Tuning a minibinder against an ABC transporter-related protein

The starting design is a 69-residue minibinder with three helices and one strand, which lies between two strands of its target, an ABC transporter-related protein from Halobacteria.

Target sequence: MGIVFQRFHLLEAFSARTNVALPLLEIGVSKRERRNRAATVLDRVGLGDRLEHKPGQLSGGEQQRVAIARALITEPPLVIADEPTGELDREAGSRVLDELKTVATDRAVVVASHDRQTLEAADRVIRLRDGQRYDVERAEVGAKPE

Starting binder sequence: QSSDDDDDDEDDRLFNGEELTEEDVSEIADAVQRFRNGDYESEEEIESILLRLMKKLGNKNIVVAFLPQ

In silico complex, binder last:
């Protein structure tokens, strides 16, 4: 399972490439191989020219795409994202959501969110409230809470 | 167009639809809430639940849980 956090959880002392490679280090992949795979996945998320940038040199939207690449490096069948746009302005959040849509073409993606723009990007929306449950909605934001 | 292959490949036919039952919706929402709360013994537990239910959606793979306040 790949996980994307609201607060990115990137190691500030390490490059984007090194951050993305960390899950492969834990399972014993050689340094050469994990760095090559990290570069490939970063290129997929549009950061092929930022491999050696550290988080402090990246925008919030770029940092979240690094986090997405890190989540993908183990080739998981499922990615779960917890409030992935919660730290981002509208434009950066839209780019992150576009990236998650691309990820979803060949694996399952589940997003936990309160953000309206996230709800508008989803294929299905499941709403939970005390004493109520709304329909699963296709590529639709549900009615306003009012 | 529905599946019109008249074979006994029931697994593909049963899971080729997009219809989630109310129980399926509740299971997805519960699994997401449990994940966020850390209320699980392993990540594989949450993963297996979500993958089974997401497979019923066919080629639509983004689900958003709008969590309670």
């Amino acid at each position: 399972m790949g996980i994307v956090f609201q607060r990115f959880h990137l190691l500030e002392a390490f490059s984007a490439r090194t951050n993305v490679a960390l899950p492969l280090l834990e399972i014993g992949v050689s340094k050469r191989e994990r760095r090559n795979r990290a570069a490939t996945v970063l290129d997929r998320v549009g950061l092929g020219d930022r491999l050696e940038h550290k988080p402090g040199q990246l925008s919030g939207g770029e940092q979240q795409r690094v986090a997405i690449a890190r989540a993908l490096i183990t080739e998981p069948p499922l990615v779960i994202a917890d409030e992935p746009t919660g730290e981002l302005d509208r434009e950066a959040g839209s780019r992150v959501l576009d990236e998650l849509k691309t990820v979803a073409t060949d694996r399952a993606v589940v997003v936990a969110s309160h953000d309206r723009q996230t709800l508008e990007a989803a294929d299905r929306v499941i709403r939970l409230r005390d004493g109520q449950r709304y329909d699963v909605e296709r590529a639709e934001v549900g009615a306003k809470p009012e | 167009q529905s599946s019109d292959d008249d074979d006994d490949d029931e697994d593909d036919r049963l899971f080729n639809g997009e219809e989630l039952t109310e129980e399926d919706v509740s299971e997805i929402a519960d699994a997401v809430q449990r994940f966020r709360n850390g209320d699980y013994e392993s990540e594989e537990e949450i993963e297996s639940i979500l993958l089974r239910l997401m497979k019923k959606l066919g080629n639509k793979n983004i689900v958003v849980a709008f969590l309670p306040q």

The binder's strand, I62 to F66, forms backbone hydrogen bonds with target V109, V111 and S113 on one side and target D123, R124, I126 and L128 on the other. Its second and third helices cover a hydrophobic surface that includes target M1, L78, I80 and I126, and binder R36 forms a salt bridge with target D82. All structures and binding outcomes here come from prediction, with nothing measured. Each step changes the parent sequence, meaning the best design so far.

1. Carrying M54A+V64L, the binder is predicted to attach less firmly. In the parent sequence, M54 on the third helix rests against target A108 and V110, while V64 on the strand meets target T118, L119 and A122. One change removes hydrophobic bulk and the other adds it. The variant cannot be placed reliably on the target, and either change could be responsible.

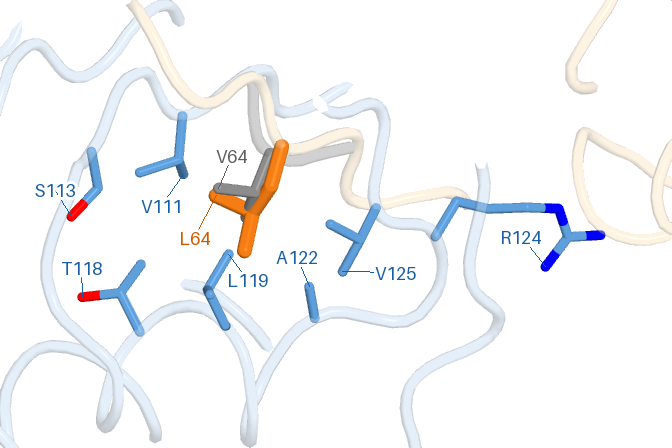
V64L near target T118, L119 and A122, with the old side chain gray, the new one orange and target residues blue. In every panel, a dashed line is a polar contact in that particular model; the discussion ignores those that don't recur across predictions.

2. Against the parent sequence, the E18R variant loses on predicted affinity. Binder E18 lies in a loop with no lasting target contact, and the variant has no dependable bound structure. The contacts do not explain the cost of this charge reversal.

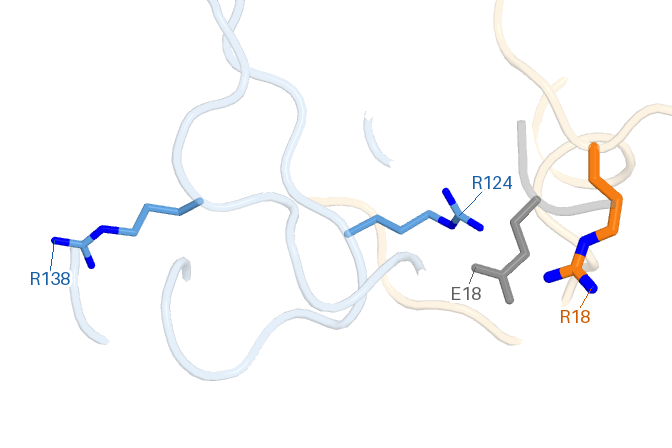
E18R with target R124 and R138.

3. With A29F+L51Y+N61W, the binder's predicted affinity falls. Originally, helical A29 touches target L128, helical L51 touches target P77 and L78, and loop residue N61 grazes target A104, V109 and D123. Three aromatic rings may be too bulky here, but the variant's placement is too uncertain to show a clash.

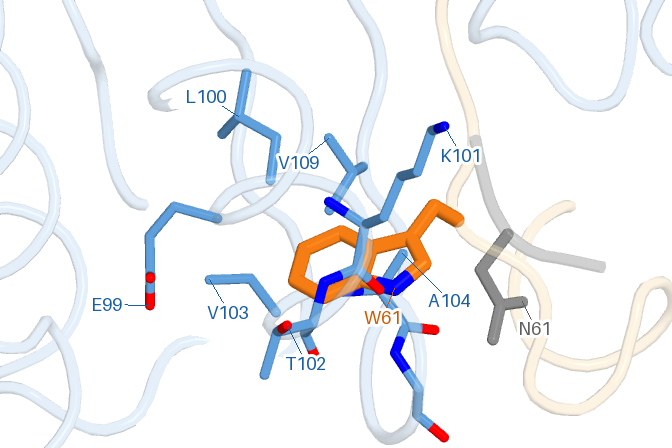
N61W, laid onto the parent's pose, with target K101, A104, T105 and V109.

4. Carrying R36D+L57G+V63I, the binder is expected to hold less firmly, and no trustworthy complex emerges. Aspartate would face target D82 with a like charge in place of the salt bridge. Glycine removes a helical side chain that meets target R124, and isoleucine enlarges a strand residue beside target R124 and I126. Any of these could contribute.

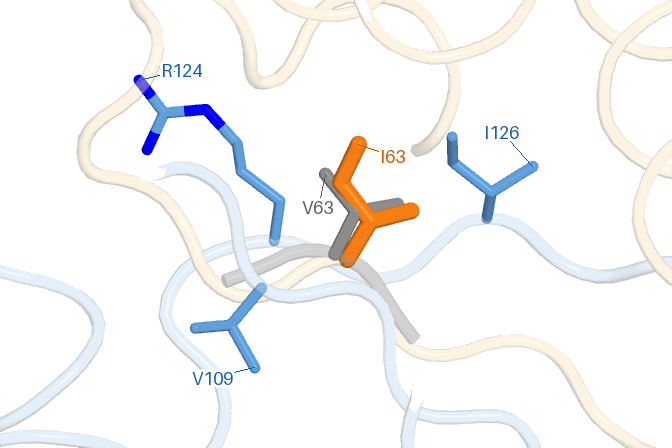
V63I with target V109, R124 and I126.

5. The V32L+F35W+L50A variant loses to the parent sequence on computed affinity. On the parent's helices, V32 skims target V110 and A112, F35 nestles among target M1, I3 and I80, and L50 meets target L78. Redistributing their bulk may spoil the fit, though the new contacts cannot be assigned with confidence.

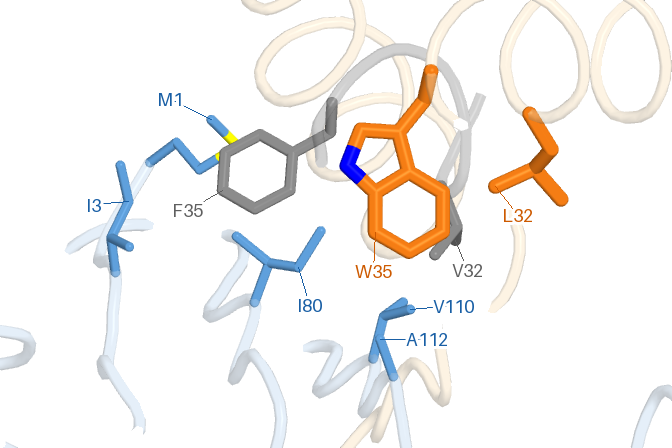
F35W and V32L, laid onto the parent's pose, with target M1, I3, I80, V110 and A112.

6. When V32Y+R36K+L67N modifies the binder, its predicted affinity falls. Tyrosine adds a ring near target V110 and A112, lysine keeps the charge facing target D82 but alters its reach, and asparagine makes a loop contact with target A112 polar. No convincing bound arrangement appears, so the cause stays open.

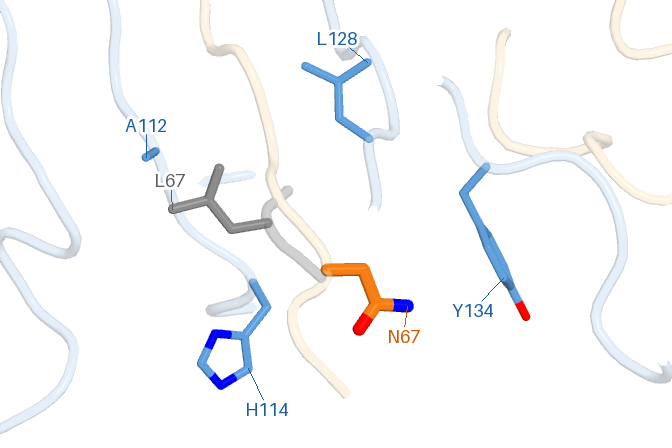
L67N with target A112, H114, L128 and Y134.

7. Carrying L14F+I62M, the binder is predicted to attach far more firmly. Position 14, in the first helix, makes no persistent target contact before or after. On the strand, M62 keeps the backbone bonds to target D123 and R124 and the contacts with K101 and V109, while trading target A104 and A122 for L100, V111 and A121. Flexible, unbranched methionine plausibly reaches further between the target's helices and sheet, although neither change is tested alone. Binder F66 also gains target D115 and R116 as neighbours. Both changes enter the parent sequence.

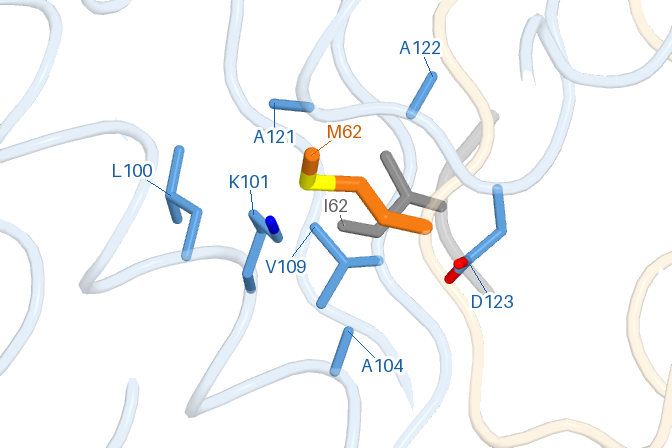
I62M with target L100, K101, V109 and A121.

8. Against the parent sequence, the F66E variant wins on predicted affinity. At the strand's end, phenylalanine lies against target H114, D115, R116 and L119, a largely polar setting. Glutamate keeps the contact with target L119 and the backbone bonds to I126 and L128, and adds a salt bridge with target R127. That charge pairing probably suits the site better than a ring does. F66E is carried forward.

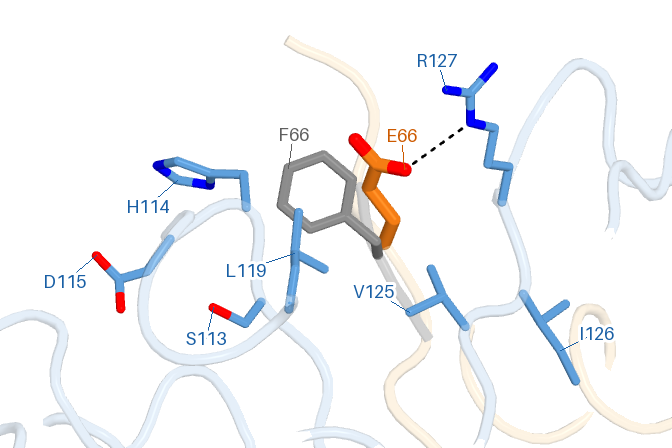
F66E with target H114, D115, L119 and R127.

9. With A65V, the binder's computed affinity holds about steady. Either strand residue bonds through its backbone to target V111 and S113 and touches target L128. There seems to be room for valine, but it finds no new partner, and the parent sequence keeps alanine.

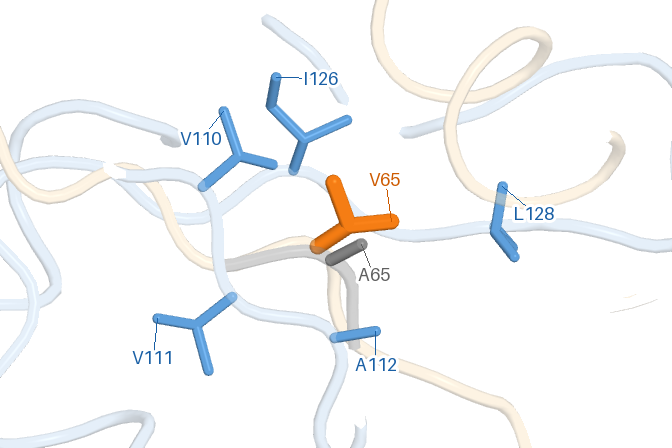
A65V with target V110, V111, I126 and L128.

10. Carrying S26R+V64A, the binder is expected to attach about as firmly as before. Position 26, on the second helix, has no regular target partner in either form. A64 gives up target T118 and A122 but retains L119 and its backbone bonds, while binder M62 picks up target A122, perhaps compensating. Neither change is kept at this step.

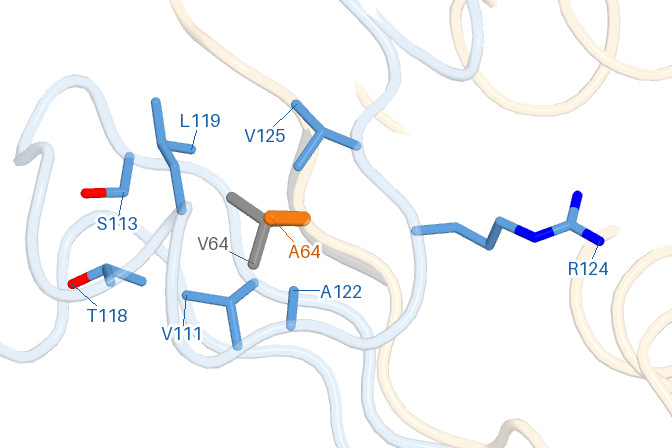
V64A with target T118, L119 and A122.

11. The D12L variant roughly ties with the parent sequence on predicted affinity. Neither aspartate nor leucine at this first-helix position engages the target consistently, which fits the lack of effect. D12 stays.

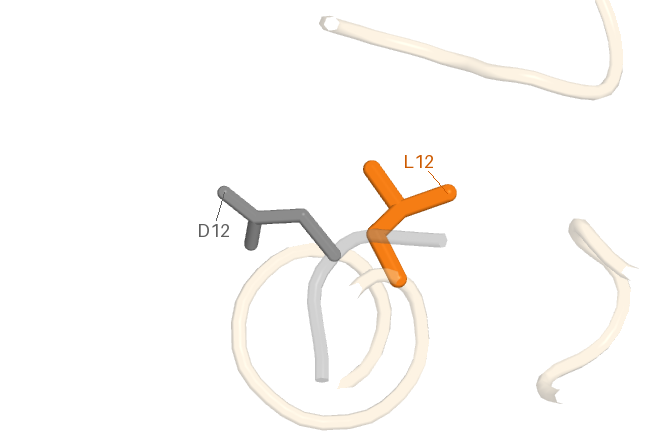
D12L, with no target residue near enough to draw.

12. Modified by M62L+L67F, the binder falls in predicted affinity. L62 keeps target K101 and V109 but no longer reaches L100. In the loop after the strand, F67 adds target H114 and L128, yet binder N61 loses its backbone bond to target V109. The added ring contacts may not repay the losses at the strand's other end, but the two changes cannot be separated.

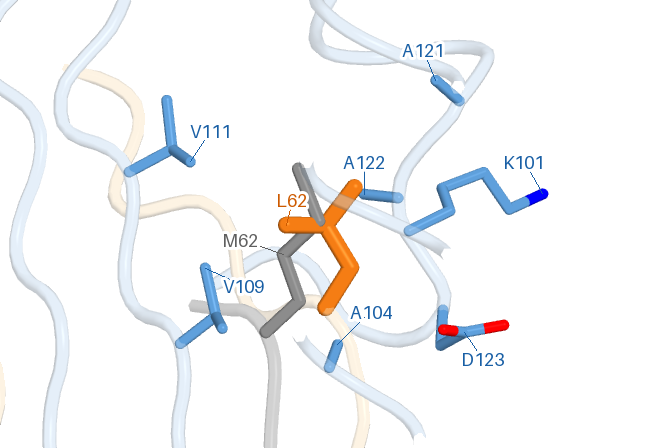
M62L with target K101, V109 and V111.

13. Carrying N16D+E18V+V64A, the binder is predicted to hold with about equal firmness. Loop position 16 remains without a stable target contact, and V18 only brushes target R124. A64 again releases target T118 and A122 as binder M62 takes up the latter. The parent sequence is unchanged.

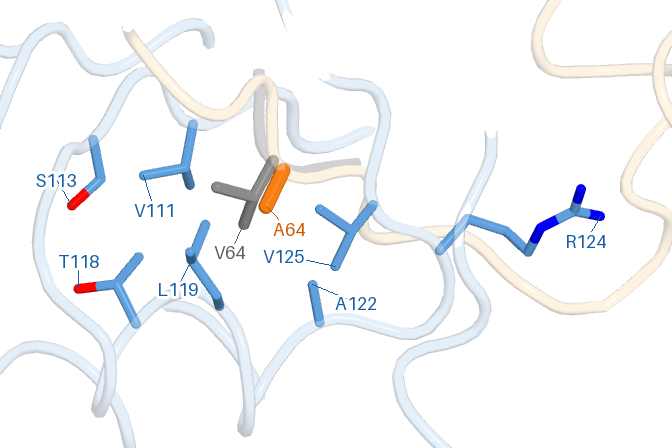
V64A among target V111, T118, L119 and A122.

14. Against the parent sequence, the V64L+L67Y variant loses heavily on predicted affinity. L64 exchanges target A122 for V111, S113 and V125, while Y67 adds a hydrogen bond to target E83 and a contact with target L128. These additions do not explain so large a loss, though the bigger side chains may crowd the strand.

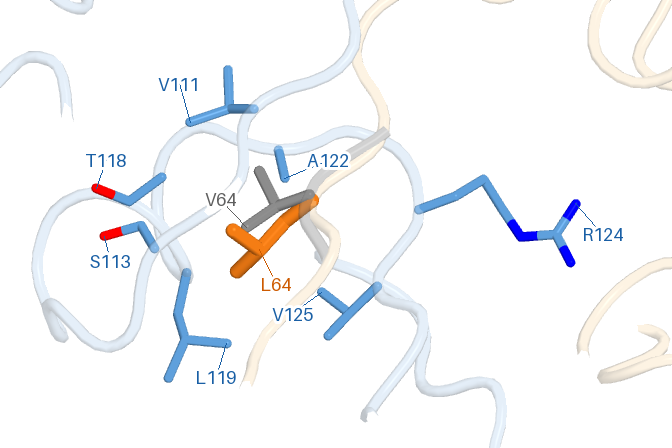
V64L with target V111, S113, A122 and V125.

15. With A29V, the binder's modelled affinity falls. Alanine on the second helix only skims target I126 and L128, whereas valine presses against L128. Closer contact brings no benefit here, perhaps because a beta-branched residue suits a helix less well or needs more room.

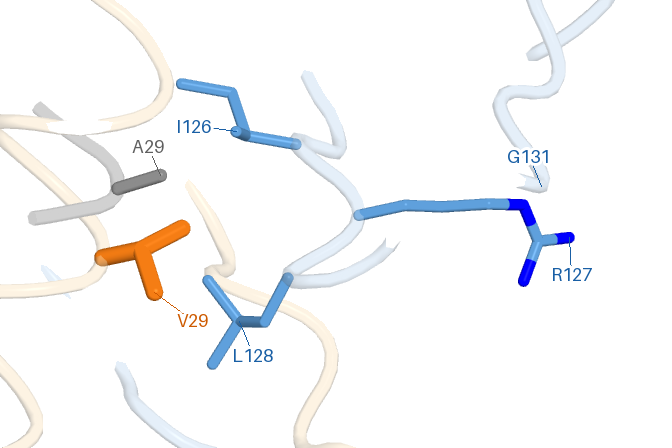
A29V with target I126, R127, L128 and G131.

16. Carrying V64L alone, the binder is predicted to attach less firmly. Leucine gains target S113 and V125 and loses A122, and binder E66 loses its contact with target L119. The pocket appears too tight for leucine. The drop is smaller than in step 14, suggesting that L67Y adds a penalty in that pair.

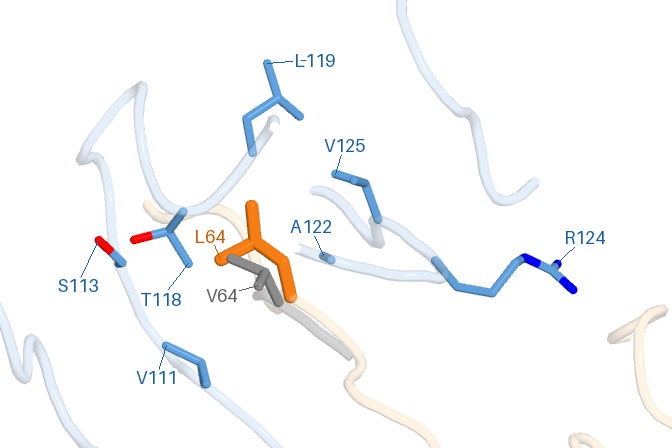
V64L among target S113, T118, L119 and V125.

17. The M62Y variant about ties with the parent sequence on computed affinity. Tyrosine loses target L100 but spreads over A104, V111, A121, A122 and D123, with its backbone bonds intact. This broader coverage, which leucine lacks in step 12, may offset the loss. Methionine stays.

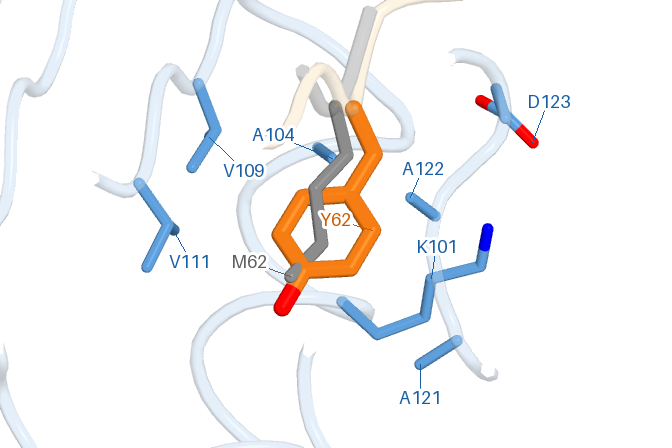
M62Y with target K101, A104, V111, A121 and A122.

18. When E47K+A65F modifies the binder, its predicted affinity falls sharply. On the third helix, K47 still touches target M1 but loses the hydrogen bond to its backbone, along with contacts to target P77 and L78. F65 reaches target V110 and I126, just as binder M54 and I28, respectively, lose them. The ring may wedge the helices away from the sheet, though the charge reversal could also be costly.

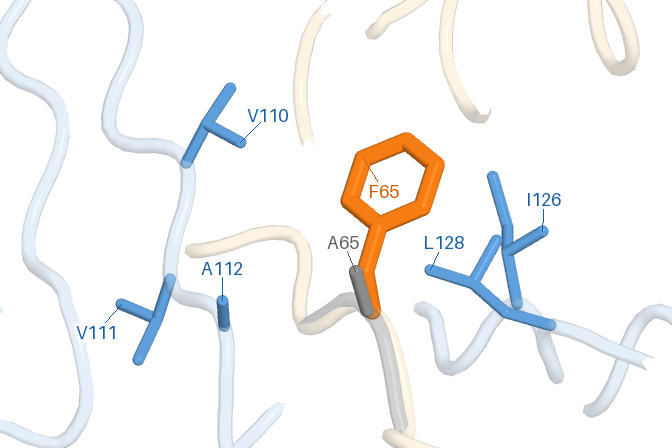
A65F with target V110, I126 and L128.

19. Carrying I28M+E47Q+V64A, the binder is predicted to attach more firmly. M28 keeps the second helix's contact with target I126. Q47 drops a negative charge while preserving the hydrogen bond to target M1 and the contacts with P77 and L78. A64 again retains target L119, and binder V32, M62 and A65 gain target L128, A122 and I126, respectively. Since V64A accompanies ties in steps 10 and 13, the gain may come from the other changes or from the combination. All three are kept.

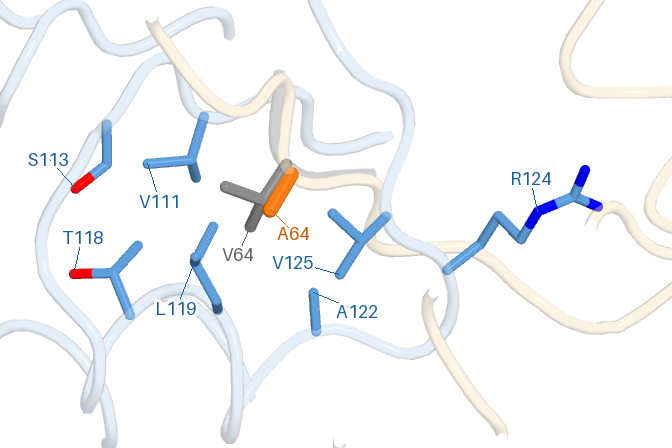
V64A beside target T118, L119, A122 and V125.

The best design is that of step 19, which carries L14F+I28M+E47Q+I62M+V64A+F66E. It is predicted to bind far better than the start, with a confidently modelled interface in which binder F14 now touches target V125.

Final binder sequence: QSSDDDDDDEDDRFFNGEELTEEDVSEMADAVQRFRNGDYESEEEIQSILLRLMKKLGNKNMVAAELPQ

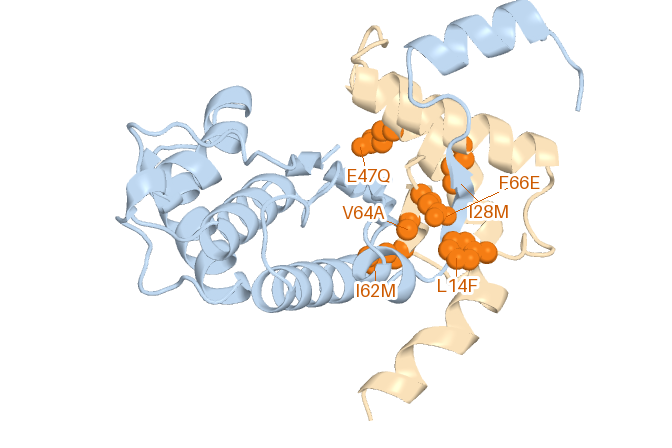
The whole final complex, with the target pale blue, the binder pale orange and side chains that differ from the start as orange spheres.

For this target, the predictions favor a binder strand at positions 62 to 66 that is hydrogen-bonded along both edges. Position 62 suits a long, largely hydrophobic side chain, with methionine and tyrosine about equal. Positions 64 and 65 suit small ones, alanine or valine. At 66, glutamate facing target R127 is the one improvement shown by a single change.

Around the strand, the favored design keeps binder M28, F35, L50, L51 and M54 over the target's hydrophobic surface, R36 paired with target D82 and E83, Q47 bonded to the backbone of target M1, and leucine at 67. Support for these comes from contacts and combined changes, so it is less direct. The predictions disfavor binder V64L, A29V and E18R individually, and variants containing phenylalanine at 65, a ring at 67 or a charge reversal at 36 or 47 also fare worse. Extra bulk often adds contacts at this interface without improving predicted binding.